Designing a nanobody against a bacterial ribonuclease P protein

The target is the protein component of ribonuclease P, the enzyme that trims precursor tRNAs, from an Anaerolineae bacterium.

Target sequence: MRRDWRLRRRADFQRLRLNGRTVRLPTLVLSLIGNGSEQNRYGVIVSKQIGGAVVRNRVRRRLREVLRMLHPYLKTGFDMALIARVGIVERPYAELQRTVIELTRRAGLLQESML

Starting nanobody: EVQLQASGGGLVQAGGSLRLSCAASRSIRGFPVSGWYRQAPGKQRELVASIILGALTKYPDSVKGRFAISRDNAENTVYLQMNSLKPEDTAVYYCNTRKSPTEQFWGQGTQVTVSS

Computed backbone of the complex, before any changes:
Amino acid sequence: MRRDWRLRRRADFQRLRLNGRTVRLPTLVLSLIGNGSEQNRYGVIVSKQIGGAVVRNRVRRRLREVLRMLHPYLKTGFDMALIARVGIVERPYAELQRTVIELTRRAGLLQESML
Amino acid sequence: EVQLQASGGGLVQAGGSLRLSCAASRSIRGFPVSGWYRQAPGKQRELVASIILGALTKYPDSVKGRFAISRDNAENTVYLQMNSLKPEDTAVYYCNTRKSPTEQFWGQGTQVTVSS
């Protein structure tokens, strides 16, 4: 994952929280907003409710890997964040993949003609 | 670079079934999209199944409900189950795996012939 694909600044996360559009599934939420550039930027938010640091880092790593794999197939020009919900920890990786794909599809981000 | 080996083609009567296999020379975990295509004589190559990350599948209407793509990352193999075969399914079938829309690798074709 390229460093310039990462959403890092607190102000950018705040803009998503305040002004972003959301698409929700039981274990995962996608927030997105246009960013006026040609480059997508990705964040992953995992609260302390999810578990200890090891558990949270595993969830971040798994979700970032799915986003990295989908990146060439997503529309460009968006800041977005995946927000993990409590039920996500015990999900198999294949289910995480399906959930992220479905969120991006519902959000209109997935370039289905390229599939 | 990955090499793909397609196999499982052959002659089958209408209404029959075949299962195609596409074995990769190395891990396909880094290739989010795999697909099966077919080309009949004098026609353009067309998609018959695609699978994204082992999760989302897509099929054209001509094969929907009859064909099923699947992927086994542990065996580095992509499968196409073809049921209720028709003479119009006769073609050379090719498998493909893609890291991105422009970085992709093709297998050699396997002939499927469906007799009436």
């Amino acid at each position: 994952m390229r460093r310039d694909w990462r959403l890092r600044r607190r102000a950018d996360f705040q803009r998503l929280r305040l002004n972003g559009r959301t698409v929700r599934l039981p274990t995962l939420v996608l927030s997105l907003i246009g960013n006026g550039s040609e480059q997508n930027r990705y964040g992953v938010i995992v609260s302390k409710q999810i578990g200890g640091a090891v558990v949270r880092n595993r969830v971040r790593r798994r979700l970032r890997e799915v986003l990295r794999m989908l990146h060439p197939y997503l529309k460009t020009g968006f800041d977005m964040a995946l927000i993990a919900r409590v039920g996500i920890v015990e999900r198999p990786y294949a289910e995480l993949q399906r959930t992220v794909i479905e969120l991006t599809r519902r959000a209109g981000l997935l370039q289905e003609s390229m599939l | 670079e990955v090499q793909l080996q397609a196999s499982g083609g052959g002659l089958v009567q209408a209404g029959g079934s075949l299962r195609l296999s596409c074995a990769a020379s190395r891990s396909i975990r880094g290739f989010p999209v795999s697909g099966w295509y077919r080309q009949a004589p004098g026609k353009q190559r067309e998609l018959v199944a695609s699978i994204i990350l082992g999760a989302l599948t897509k099929y054209p209407d001509s094969v929907k409900g009859r064909f099923a793509i699947s992927r086994d990352n542990a065996e580095n193999t992509v499968y196409l189950q073809m049921n209720s075969l028709k003479p119009e399914d006769t073609a050379v079938y090719y498998c493909n795996t893609r890291k991105s829309p422009t970085e992709q690798f093709w297998g050699q074709g396997t002939q499927v012939t469906v007799s009436s």

The site is a largely hydrophobic surface that includes target Met69, Leu70, Gln97, Arg98 and Ile101 on helices, and Pro72, Tyr73, Glu112, Met114 and Leu115 in loops. Numbering is sequential along each chain, with no antibody scheme. All structures and binding effects here are computed predictions, not experimental findings. Each variant is compared with the parent sequence, meaning the best design so far.

The first variant combines S100K and P101G in CDR3, where binder Ser100 rests on target Pro72 and binder Pro101 on target Pro72, Tyr73 and Met114. The pair is predicted to destabilize the complex greatly. No reliable bound arrangement emerges. Trading a rigid ring for glycine may loosen the loop, but the two replacements cannot be judged separately.

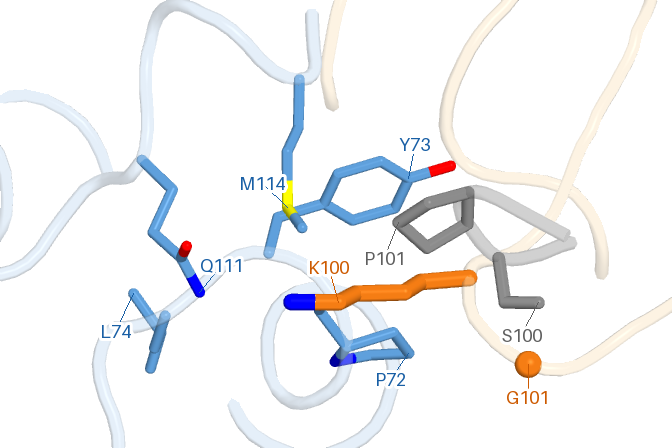
S100K and P101G laid onto the parent pose near target Pro72, Tyr73 and Met114, with old side chains gray, new ones orange and target residues blue. In every panel, a dashed line is a polar contact in that particular model; some don't hold up in repeat predictions, and the text doesn't count them.

P32L replaces a CDR1 proline that lies against target Met69 and Tyr73. It is computed to be strongly unfavorable. The leucine touches target Leu70 and Tyr73, while binder Leu53 loses target Leu70 and binder Ser100 loses target Pro72. The longer side chain probably intrudes on its neighbors' packing.

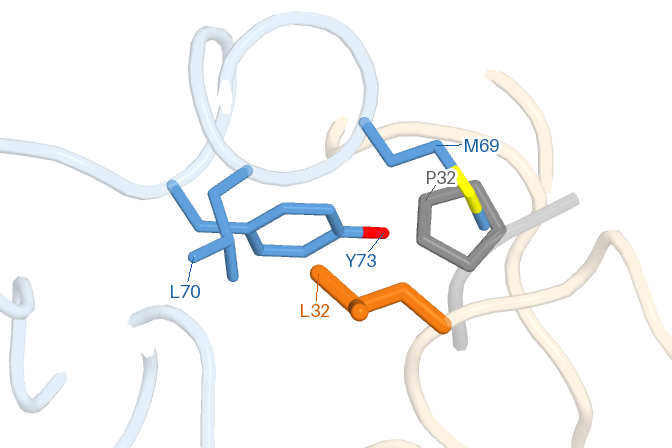
P32L with target Met69, Leu70 and Tyr73.

S50D changes a CDR2 serine that only grazes target Leu115. By the model, this variant is far less likely to bind, and it cannot be placed with confidence. A carboxylate beside a hydrophobic residue may lose water without gaining a partner.

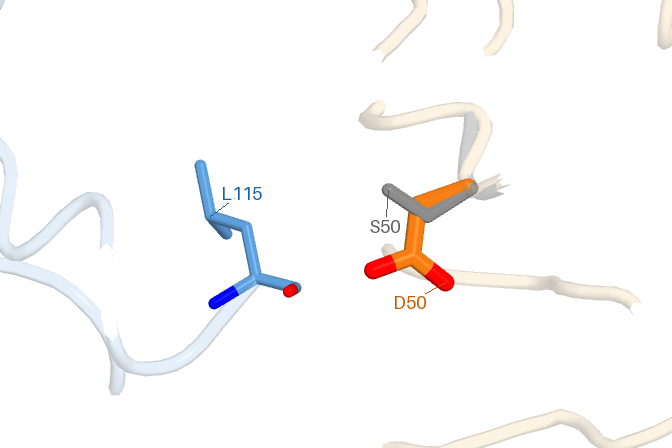
S50D laid onto the parent pose beside target Leu115.

K58A shortens a CDR2 lysine that hydrogen bonds to the backbone of target Glu112 and leans on target Leu115. The result is inferior by the score. Alanine keeps no steady contact, which suggests that the lysine's reach and amino group are useful here.

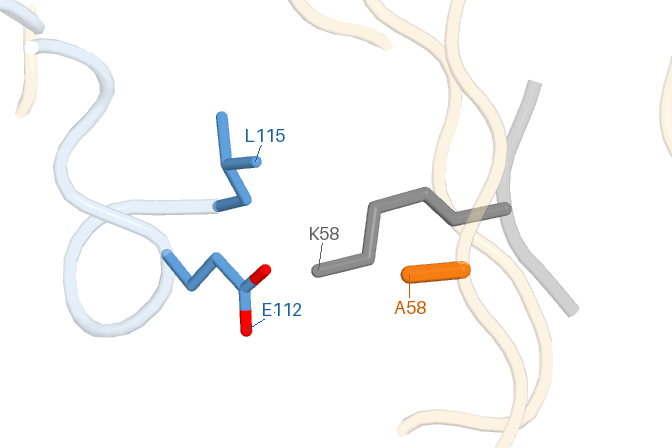
K58A with target Glu112 and Leu115.

L56F puts an aromatic ring in CDR2 where leucine touches target Ile101. Predicted stability is about unchanged, so the parent sequence stays. Phenylalanine reaches target Ile101, Arg105 and Leu115, but binder Lys58 loses its contact with Leu115, so gain and loss may cancel.

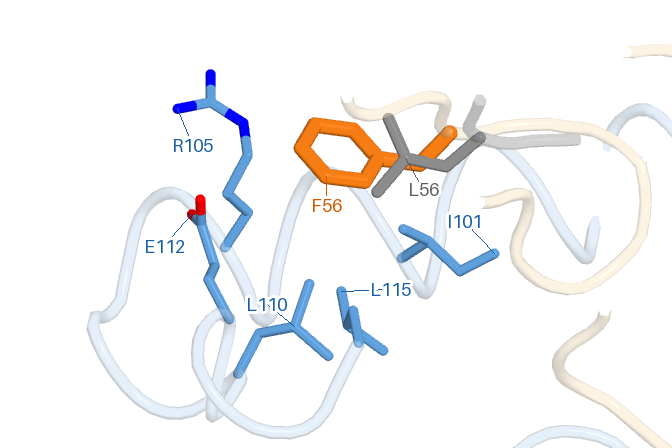
L56F with target Ile101, Arg105 and Leu115.

F31P replaces a CDR1 phenylalanine in only marginal contact with target Met69. A large destabilization is predicted, with no dependable pose. So small a contact hardly explains this. A second proline directly before binder Pro32 may distort the loop, or the phenyl ring may have been supporting it.

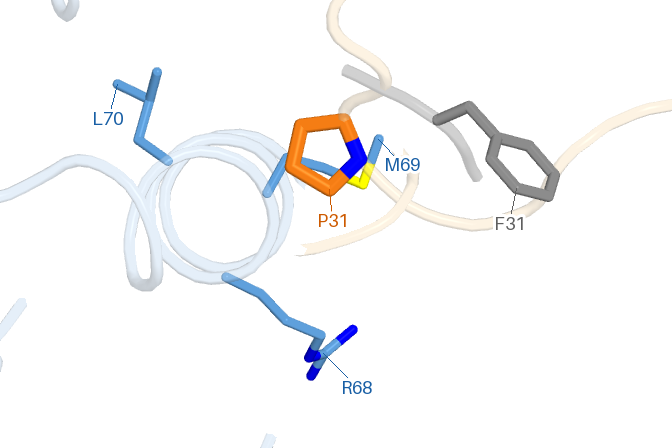
F31P laid onto the parent pose near target Arg68, Met69 and Leu70.

L53I swaps in an isomer for the CDR2 leucine that sits among target Met69, Leu70, Gln97 and Ile101. The replacement is computed to be unfavorable. Isoleucine keeps only Gln97 and Ile101. With size and hydrophobicity nearly equal, the likely cause is shape, since isoleucine branches closer to the backbone.

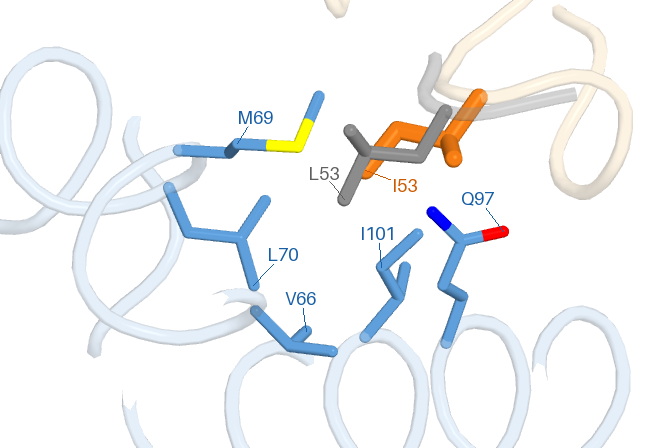
L53I with target Met69, Leu70, Gln97 and Ile101.

P101F exchanges the CDR3 proline that meets target Pro72, Tyr73 and Met114. The model makes this variant less likely to bind. Although larger, phenylalanine touches only Met114, so the compact proline ring seems better suited to this target loop.

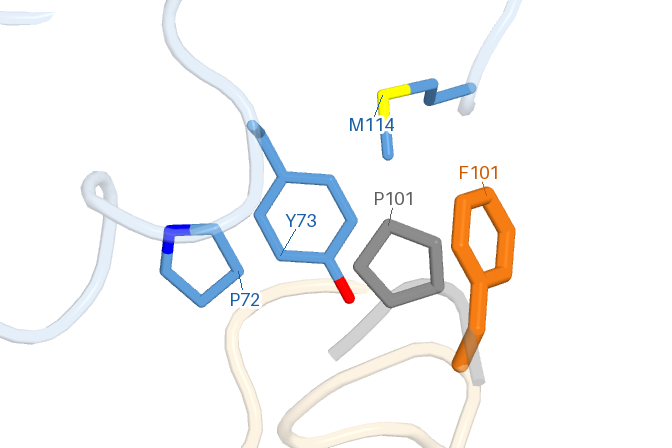
P101F with target Pro72, Tyr73 and Met114.

S100Y enlarges the CDR3 serine next to target Pro72. By the score, it is far inferior. The tyrosine makes a backbone hydrogen bond with target Tyr73 and lies against both Tyr73 and Met114, but binder Pro101 loses all its contacts. The new ring apparently displaces a more valuable neighbor.

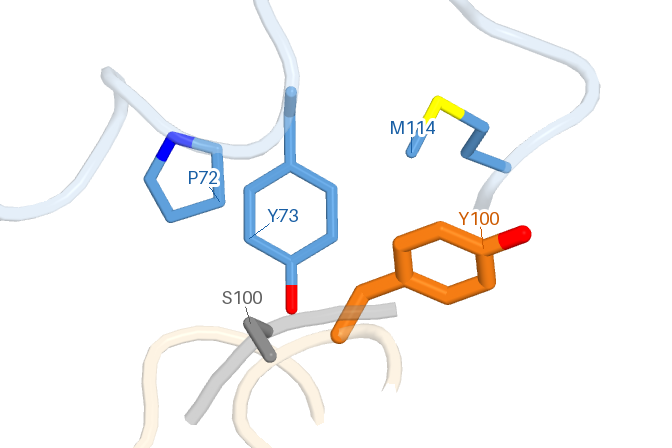
S100Y with target Pro72, Tyr73 and Met114.

L56Y returns to the CDR2 leucine on target Ile101. It is computed to be roughly neutral and is not kept. Tyrosine contacts target Ile101 and Arg105 and hydrogen bonds to target Glu112. That bond may do little more than replace bonds both groups would make with water.

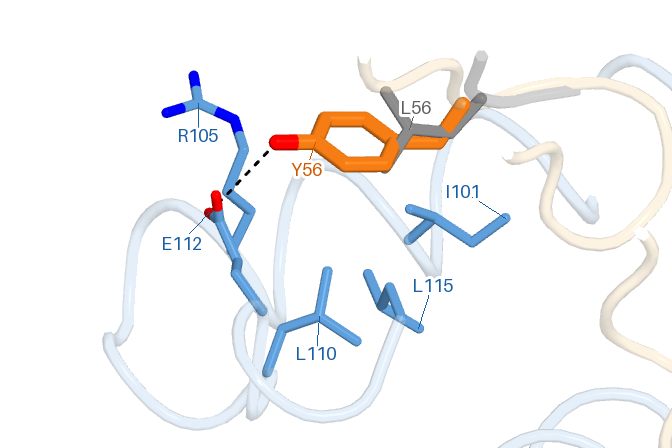
L56Y with target Ile101, Arg105 and Glu112.

T57P alters a CDR2 threonine with no lasting target contact. It is predicted to stabilize the complex and joins the parent sequence. Proline has no steady contact either, but adjacent binder Lys58 trades its hydrogen bond to the backbone of target Glu112 for a salt bridge with that residue. Proline restricts backbone rotation, so it may hold this segment in a useful shape.

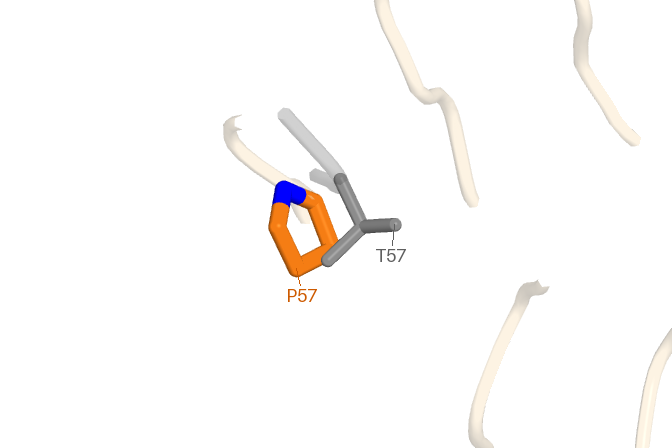
T57P, with no target residue close enough to be drawn.

A55V adds two methyl groups to the CDR2 alanine that touches target Arg98. This variant is superior by the score and is carried forward with T57P. Valine lies against target Ala94, Gln97 and Arg98 and makes a backbone hydrogen bond with the last. Some contacts in the parent model disappear: binder Ile52 with target Leu70, binder Leu56 with target Arg105, and binder Lys58 with target Leu115. A closer fit along the helix presumably outweighs them.

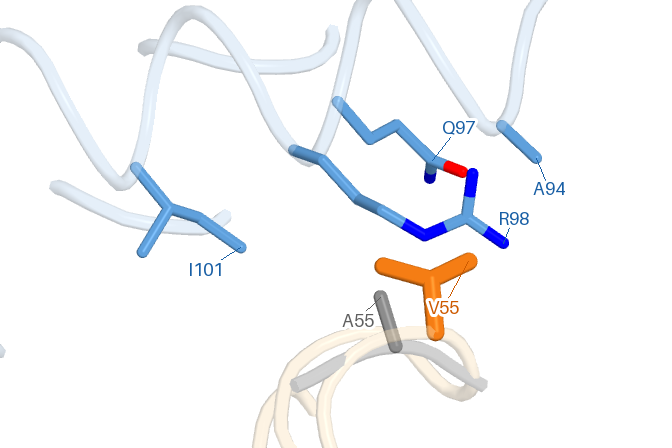
A55V, with the old binder laid onto the new pose, beside target Ala94, Gln97 and Arg98.

P101I puts isoleucine in place of the CDR3 proline on target Pro72, Tyr73 and Met114. The computed effect is very unfavorable. As with phenylalanine, only Met114 remains in contact. The contacts do not explain the larger penalty, though branching near the backbone could strain the loop.

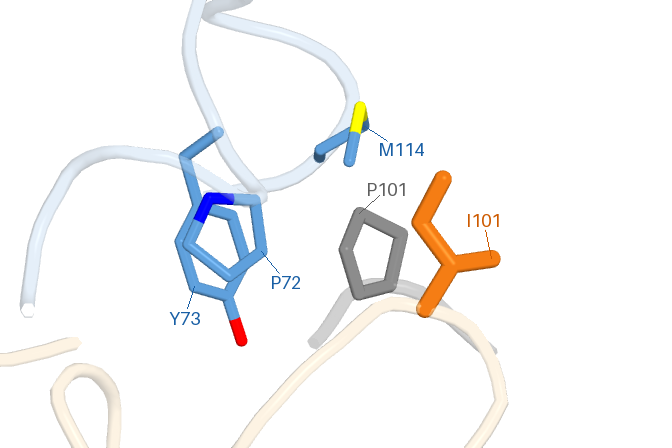
P101I with target Pro72, Tyr73 and Met114.

L53N brings an amide to the CDR2 position where leucine meets target Met69, Leu70, Gln97 and Ile101. Binding becomes much less likely, by the model, and the nanobody's placement is uncertain. Asparagine branches like leucine but is polar, and it probably finds too few hydrogen bond partners in this greasy patch.

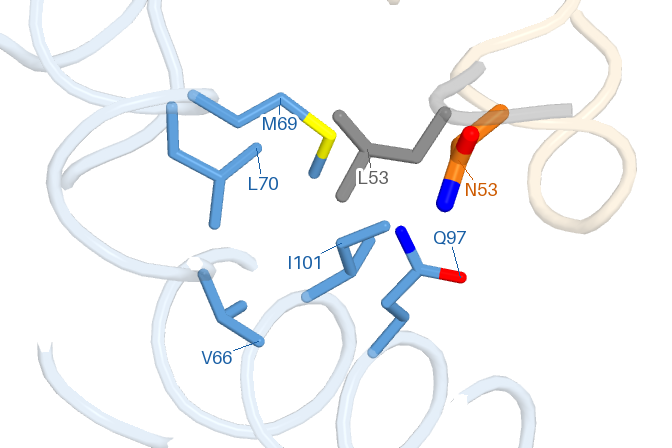
L53N with target Met69, Leu70, Gln97 and Ile101.

P101M substitutes a flexible chain for the CDR3 proline that contacts target Pro72, Tyr73 and Met114. It is predicted to destabilize the complex. Methionine also retains only Met114, suggesting that hydrophobicity cannot stand in for proline's shape and backbone constraint.

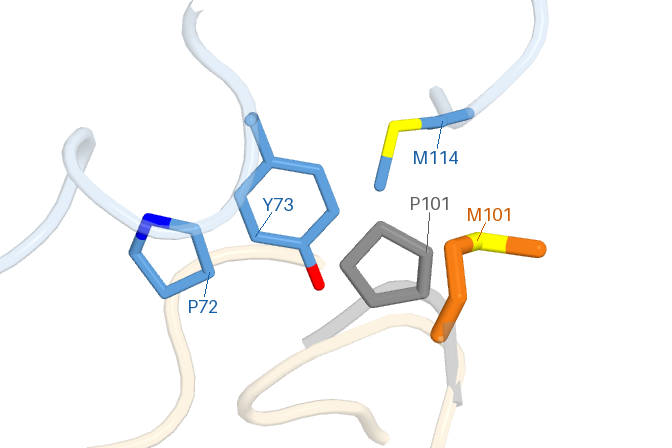
P101M with target Pro72, Tyr73 and Met114.

I52L and R98Q come together. Binder Ile52 in CDR2 touches target Ile101 and Leu115, and binder Arg98 in CDR3 hydrogen bonds to the backbone of target Met114. The pair is computed to be favorable, and both enter the parent sequence. Leucine adds target Leu70 and Leu110 to the old contacts, while glutamine bonds to target Tyr73 instead of Met114. Binder Lys58 regains its bond to the target Glu112 backbone, and binder Val55 and Ser100 lose backbone hydrogen bonds with target Arg98 and Tyr73, respectively. Fuller packing or the new polar contact could be responsible, as neither replacement is tested alone.

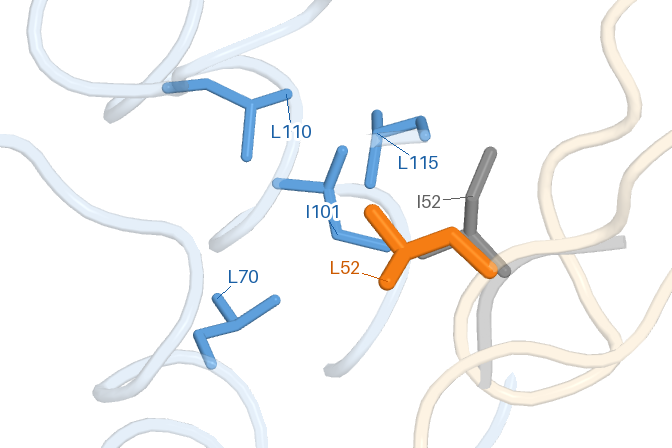
I52L with target Leu70, Ile101, Leu110 and Leu115.

V55M lengthens the CDR2 valine lying along target Ala94, Gln97 and Arg98. The variant comes out inferior by the score. Methionine keeps those partners and adds target Ile101, so lost contacts are not the explanation. Immobilizing a flexible chain may cost more than the extra contact returns.

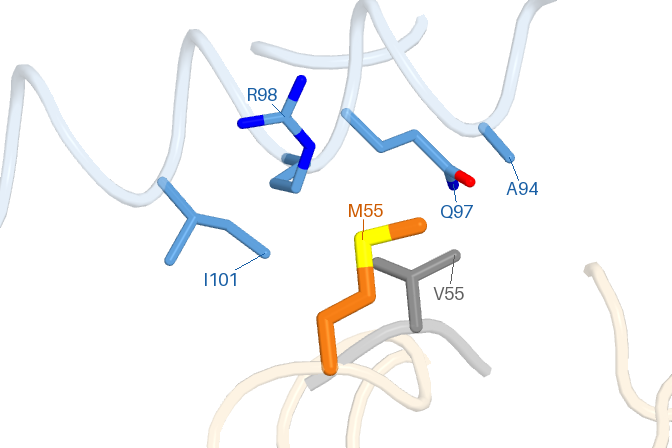
V55M with target Ala94, Gln97, Arg98 and Ile101.

Q98F replaces the CDR3 glutamine that hydrogen bonds to target Tyr73. The complex is predicted to be destabilized. Phenylalanine merely brushes Tyr73, and binder Ser100 loses target Pro72. Since arginine and glutamine both form hydrogen bonds from here, the position seems to suit a polar tip.

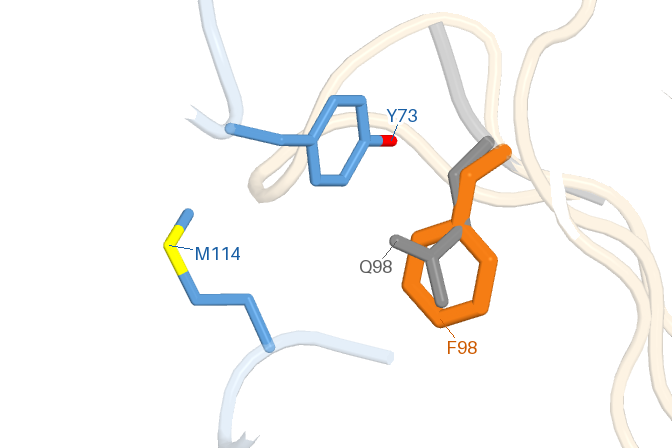
Q98F with target Tyr73 and Met114.

The best design overall carries I52L, A55V, T57P and R98Q. It is far superior to the start by the score, and its interface is predicted with confidence.

Final sequence: EVQLQASGGGLVQAGGSLRLSCAASRSIRGFPVSGWYRQAPGKQRELVASILLGVLPKYPDSVKGRFAISRDNAENTVYLQMNSLKPEDTAVYYCNTQKSPTEQFWGQGTQVTVSS

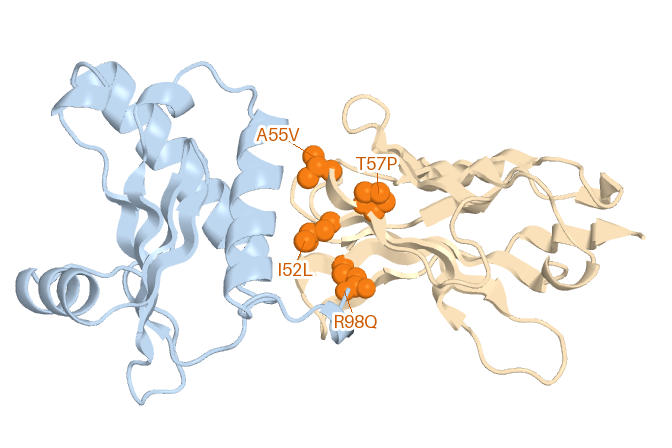
The final complex, with the target pale blue, the binder pale orange and side chains that differ from the start as orange spheres.

For this target, the predictions favor a closely fitted hydrophobic CDR2. Binder leucines at 52 and 53 cover the patch around target Leu70 and Ile101, and at binder 55, valine suits the target helix better than alanine or methionine. Binder 56 accepts leucine, phenylalanine or tyrosine about equally. Proline is favored at binder 57, next to a lysine at 58 that reaches target Glu112.

Around target Pro72 and Tyr73, the predictions favor compact binder residues, namely Pro32, Ser100 and Pro101, with a hydrogen bonding side chain such as glutamine at binder 98. Binder Val33 also touches target Tyr73 but is untested. On the binder, the model argues against bulk at 32 or 100, replacing Pro101, polarity or early branching at 53, aspartate at 50 and proline at 31. Extra contacts alone do not ensure better predicted binding, especially when they cost a neighbor its own.